# Pairing a minibinder with the TMED1 GOLD domain

How do you hold a protein by its β-strands? Their exposed backbone groups can already hydrogen-bond to water, so a binder has to replace those bonds while accommodating a patchwork of oily and charged side chains. That was our problem with the GOLD domain of transmembrane emp24 domain-containing protein 1 (TMED1) from Pongo abelii.

Here was the target: KQCFYQSAPANASLETEYQVIGGAGLDVDFTLESPQGVLLVSESRKADGVHTVEPTEAGDYKLCFDNSFSTISEKLVFFELIF

And here was the starting minibinder, 85 residues long: QRVAVFRVTVGGVPVSVIIVVPTDDPAEAEAERRRLFPIALRELERRPDRRPGPGQERIAVLFRLLPASLARPEEGPVDLDELLQ

The two are predicted to dock like this:
Amino acid sequence: KQCFYQSAPANASLETEYQVIGGAGLDVDFTLESPQGVLLVSESRKADGVHTVEPTEAGDYKLCFDNSFSTISEKLVFFELIF
Amino acid sequence: QRVAVFRVTVGGVPVSVIIVVPTDDPAEAEAERRRLFPIALRELERRPDRRPGPGQERIAVLFRLLPASLARPEEGPVDLDELLQ
């Protein structure tokens, strides 16, 4: 599991797009949490996703990518943020 | 050094490219970052023009996500704000 933090000001926009570009199944579990710990996005076994948070709350947003369902295959994940 | 930051321009848009590797060994980390960086650039060039609006930034992250058999609990979150200082 690999997580990333990105801060945002209040009343702004945070866009993200992820894609699994390598690894068996081309899939990953994805979560996005608000600064208050609210689970905004939860996706299981997806190859990609596009999400926008608007309006943002002030603080750190947490993005996590989880491959715990895979015993032996690693994944190569690409994602972008616009904020 | 699991994390490296590269600043590039793609289609006239400045982008911070962040490479995260699953190793703490300096030589292995450097070799992996060197291998992964051109892959990240290719993905950026493949995508539709994603122009940030006024005051917005665009970042791209490429990383390897280990399987359960190799997962290590000592890998912590990456704080993107600290890297982009």

Its third and fourth strands paired with target strands, and the loop between them followed a target loop. None of these binders was made or tested; all structures and binding effects are predictions. Each design was built on the best one so far, which I'll call the template.

## 1. Ser69→Gly

The Ser69→Gly variant's predicted grip was about as tight as before. In the binder's loop, serine had hydrogen-bonded to the backbone of target Thr71 through both its backbone and its side chain. Glycine only grazed that residue, which suggested that those bonds added little overall. The template kept serine.

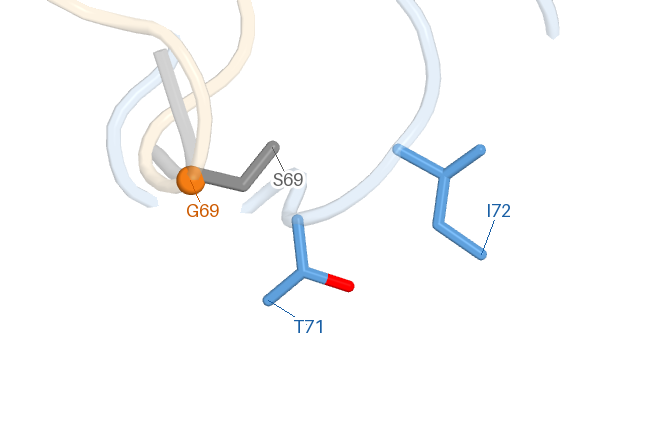
Ser69→Gly beside target Thr71 and Ile72, with the old side chain gray, the new one orange and target residues blue. Throughout, dashed lines are the polar contacts of just the one model drawn; some don't hold up in repeat predictions, and the text doesn't count them.

## 2. Val61→Ile

Next to the template, the Val61→Ile variant was predicted to bind about equally well. Either residue, on the binder's third strand, lay against target Phe4 and Phe79 and paired with the latter's backbone. This aromatic patch apparently accepted an extra carbon without rewarding it, and valine stayed.

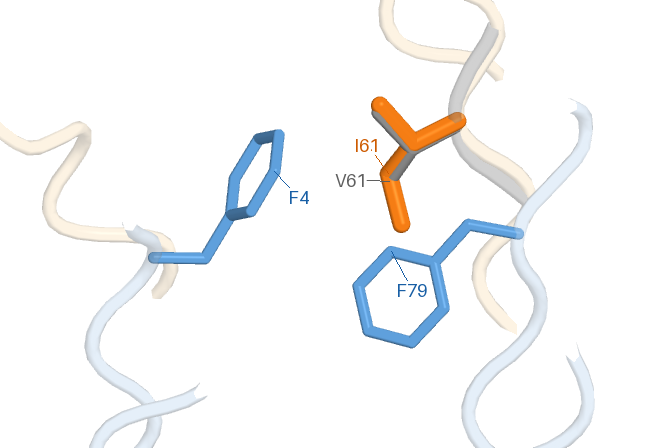
Val61→Ile with target Phe4 and Phe79.

## 3. Ile19→Val/Glu57→Lys/Leu80→Ile

With Ile19→Val/Glu57→Lys/Leu80→Ile, computed binding stayed put. Binder position 19 made no lasting target contact, and position 57 held target Phe83 despite the charge reversal. In the binder's second helix, Ile80 kept the backbone bond to target Tyr5 but lost leucine's packing against that residue and Phe4. None of these mutations was retained.

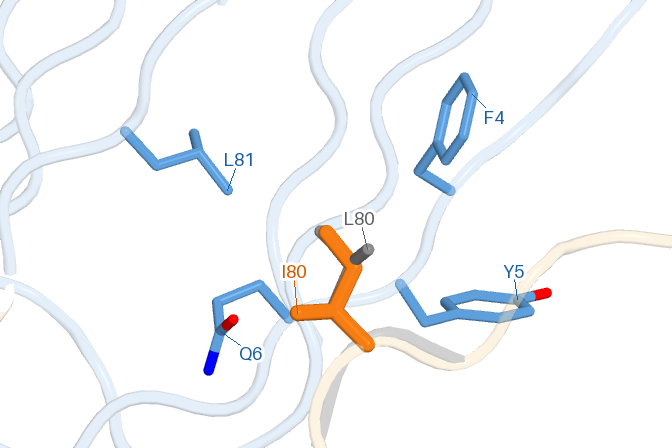
Leu80→Ile among target Phe4, Tyr5, Gln6 and Leu81.

## 4. Glu57→Arg/Phe63→Val/Gly76→Gln

As a result of Glu57→Arg/Phe63→Val/Gly76→Gln, predicted affinity increased slightly, and this became the template. Binder positions 57 and 76 kept their contacts. On the third strand, Val63 still touched target Gln2, Phe4 and Val77 but no longer reached Phe65 or Phe79, while binder Val20 gained packing against target Gln2 and Phe4. Perhaps removing the ring let neighbors settle closer, but I can't credit any one mutation.

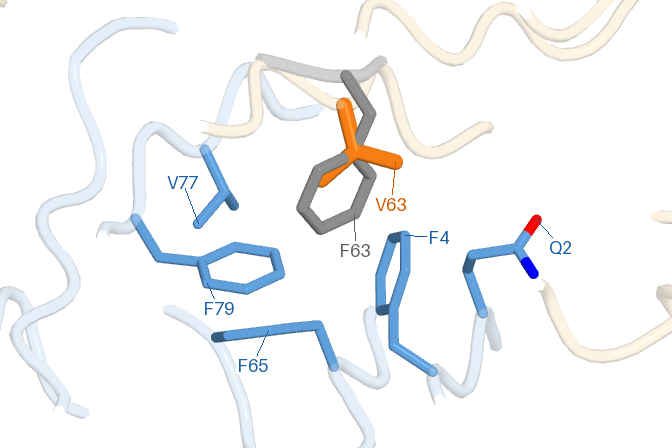
Phe63→Val with target Gln2, Phe4, Phe65, Val77 and Phe79.

## 5. Leu44→Ala

When Leu44→Ala came in, we saw slightly tighter modelled binding. Leucine, in the binder's first helix, had rested on target Phe78; alanine hardly reached it, while binder Ala60 gained contact with target Glu80. A smaller helix residue may have let the strand seat better. Alanine was carried forward.

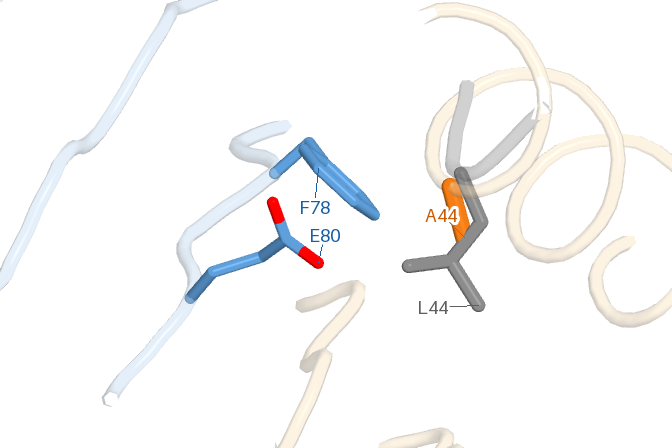
Leu44→Ala near target Phe78 and Glu80.

## 6. Ala68→Asn

Ala68→Asn left the predicted grip essentially unchanged. This binder loop position kept its backbone bond to target Ser70, and asparagine added contact with target Ser68. Partly shielding an amide from water may have offset any gain, and the template stood.

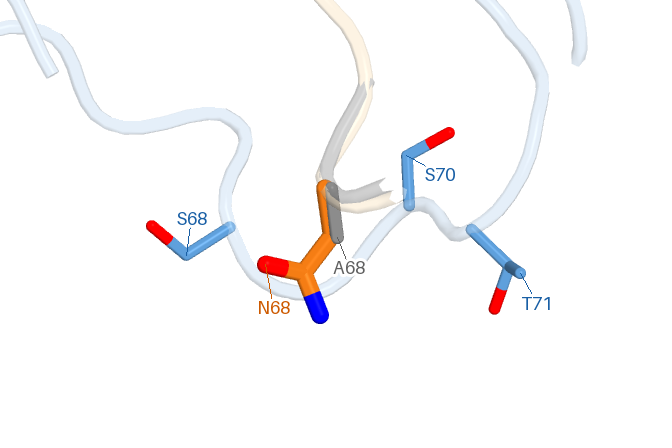
Ala68→Asn beside target Ser68, Ser70 and Thr71.

## 7. Glu43→Met/Arg64→His/Leu66→Gln/Glu74→Leu

Compared with the template, Glu43→Met/Arg64→His/Leu66→Gln/Glu74→Leu was expected to bind about as well. On the binder's third strand, His64 replaced a salt bridge to target Glu74 with a hydrogen bond and lost contact with target Leu76. Binder Met43 and Gln66 preserved their predecessors' contacts, and binder Leu74 found no steady partner. Gains and losses could have cancelled; the set was not kept.

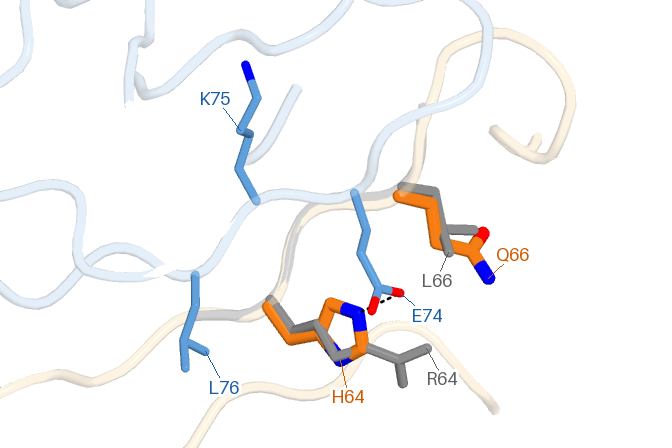
Arg64→His/Leu66→Gln with target Glu74, Lys75 and Leu76.

## 8. Ile59→Tyr/Arg64→Trp/Ser69→Gln

With Ile59→Tyr/Arg64→Trp/Ser69→Gln, computed binding went down. Binder Tyr59, on the third strand, added packing against target Leu81. But binder Trp64 gave up the salt bridge to target Glu74, and binder Gln69 lost the side-chain bond to target Thr71. Any of these mutations could have been responsible, and all were dropped.

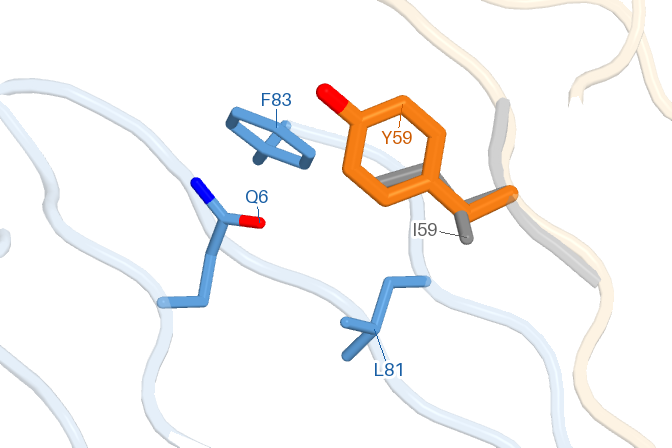
Ile59→Tyr near target Gln6, Leu81 and Phe83.

## 9. Ala60→His

Following Ala60→His, predicted affinity decreased. Histidine, on the binder's third strand, still lay against target Phe78 and Glu80, and even hydrogen-bonded to the latter. However, binder Arg50 lost its salt bridge to that same glutamate. The ring plausibly displaced a more valuable partner, so alanine remained.

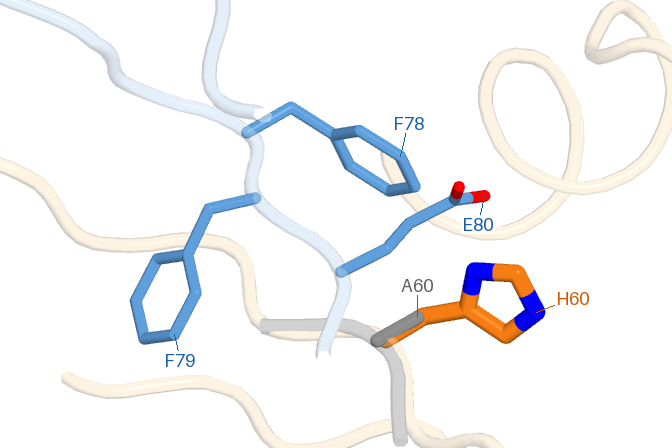
Ala60→His with target Phe78, Phe79 and Glu80.

## 10. Arg64→Phe

Once Arg64→Phe was introduced, we saw looser modelled binding. Phenylalanine touched target Glu74 but offered it neither a charge nor a hydrogen bond, and contact with target Leu76 disappeared. Since histidine had been tolerated here alongside other mutations, the salt bridge may not have been essential; a bulky, oily ring beside a carboxylate may simply have fitted poorly. Arginine stayed.

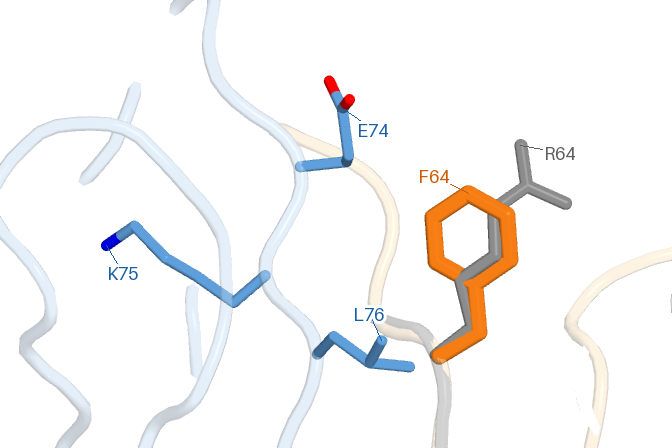
Arg64→Phe beside target Glu74, Lys75 and Leu76.

## 11. Ile59→Val

The Ile59→Val variant's predicted grip was slightly tighter, making it the template. Like isoleucine, valine paired with the backbone of target Leu81 and leaned on target Phe83. Both are β-branched residues well suited to a strand, and the contacts didn't explain the gain.

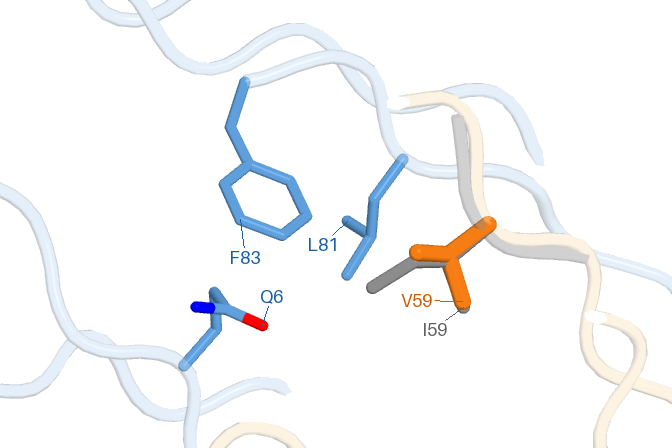
Ile59→Val near target Gln6, Leu81 and Phe83.

## 12. Gln1→Pro/Ala4→Gly/Pro77→Glu/Asp79→Ser

Against the template, Gln1→Pro/Ala4→Gly/Pro77→Glu/Asp79→Ser was predicted to bind better, and all four mutations were kept. On the binder's fourth strand, Glu77 lost proline's contact with target Cys3 but added a hydrogen bond to target Tyr5. Nearby, binder Glu75 gained a salt bridge to target Lys1. The other mutated positions made little or no contact. Proline often distorts strands, so replacing it may have helped, though no design isolated that effect.

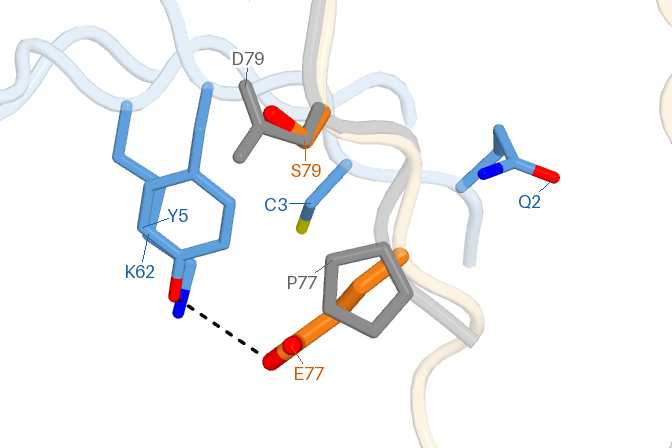
Pro77→Glu/Asp79→Ser with target Gln2, Cys3, Tyr5 and Lys62.

## 13. Glu75→Asp

For Glu75→Asp, computed binding stayed about level. The shorter side chain in the binder's loop kept its salt bridge to target Lys1 but lost target Cys3 and Lys62. Binder Glu77 picked up that second lysine, possibly compensating. The template was unchanged.

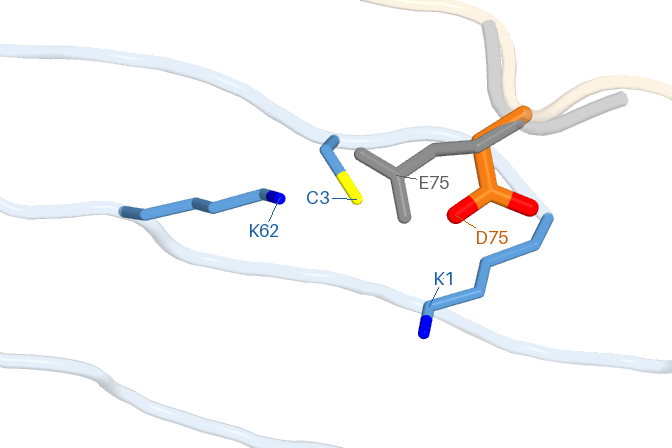
Glu75→Asp beside target Lys1, Cys3 and Lys62.

## 14. Pro67→Tyr

As a result of Pro67→Tyr, predicted affinity fell. In the binder's loop, proline had nestled against target Ile72, Ser73 and Glu74; tyrosine's contacts shifted toward target Ser70 and Thr71. Binder Ser69 also lost its bonds to target Thr71, but losing those had cost little earlier, so I suspect the loop missed proline's shape and rigidity. Proline was retained.

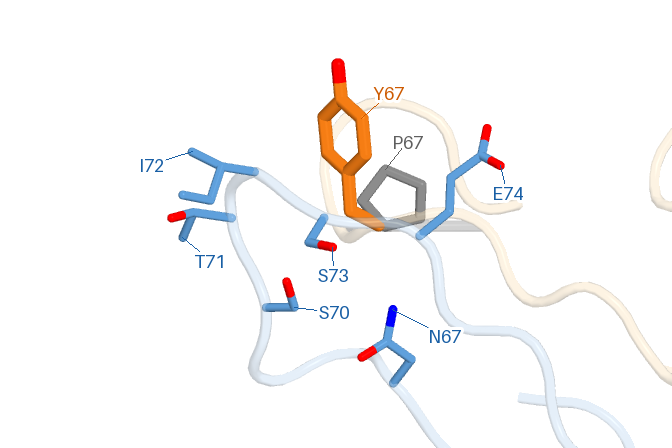
Pro67→Tyr with target Asn67 and Ser70 through Glu74.

## 15. Leu36→Val/Val59→Asp/Leu65→Asp

When Leu36→Val/Val59→Asp/Leu65→Asp came in, we saw far looser modelled binding. In the binder's first helix, Val36 no longer reached target Leu76. Both third-strand aspartates kept their backbone bonds, but Asp59 lost packing against target Phe83, and Asp65 against target Phe65, Asn67 and Lys75. Charges beside aromatic rings were probably costly, though the individual effects couldn't be separated. The design was discarded.

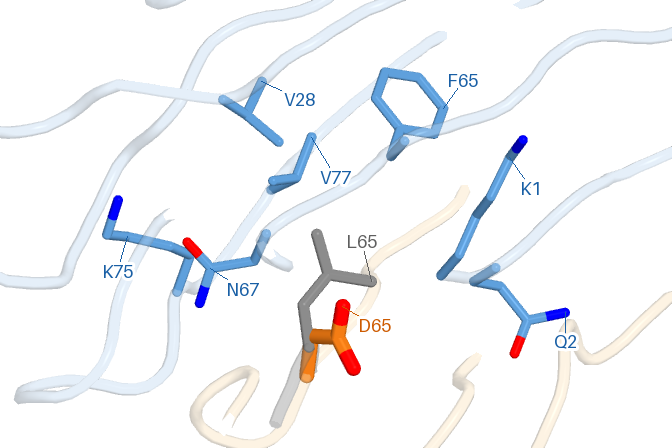
Leu65→Asp amid target residues including Phe65, Asn67, Lys75 and Val77.

## The binder and its target

Design 12 was the best overall, carrying the mutations from designs 4, 5 and 11 along with its own. It was predicted to bind far better than the start, and its interface was modelled with confidence.

Its sequence was: PRVGVFRVTVGGVPVSVIIVVPTDDPAEAEAERRRLFPIALREAERRPDRRPGPGQRRVAVLVRLLPASLARPEEQEVSLDELLQ

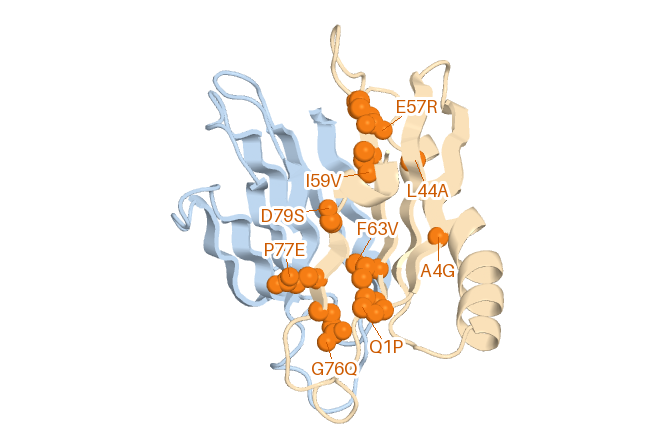
The final complex, with the target pale blue, the binder pale orange and side chains that differ from the start as orange spheres.

So what did this target want? The predictions favored backbone pairing along binder positions 57–65 and 76–80, supported by modest hydrophobic side chains: Val59, Val61, Val63, Leu65 and Val78 against target phenylalanines, with alanine at 44 and 60. Around these, the favored binder placed arginines at 50, 58 and 64 opposite target glutamates, Glu75 by target lysines, Glu77 by target Tyr5, and Pro67 against the target's loop.

The predictions argued against histidine at binder position 60, large aromatic rings at 64 or 67 and, less separably, aspartates at 59 and 65. Above all, they suggested judging a new contact by what it displaces.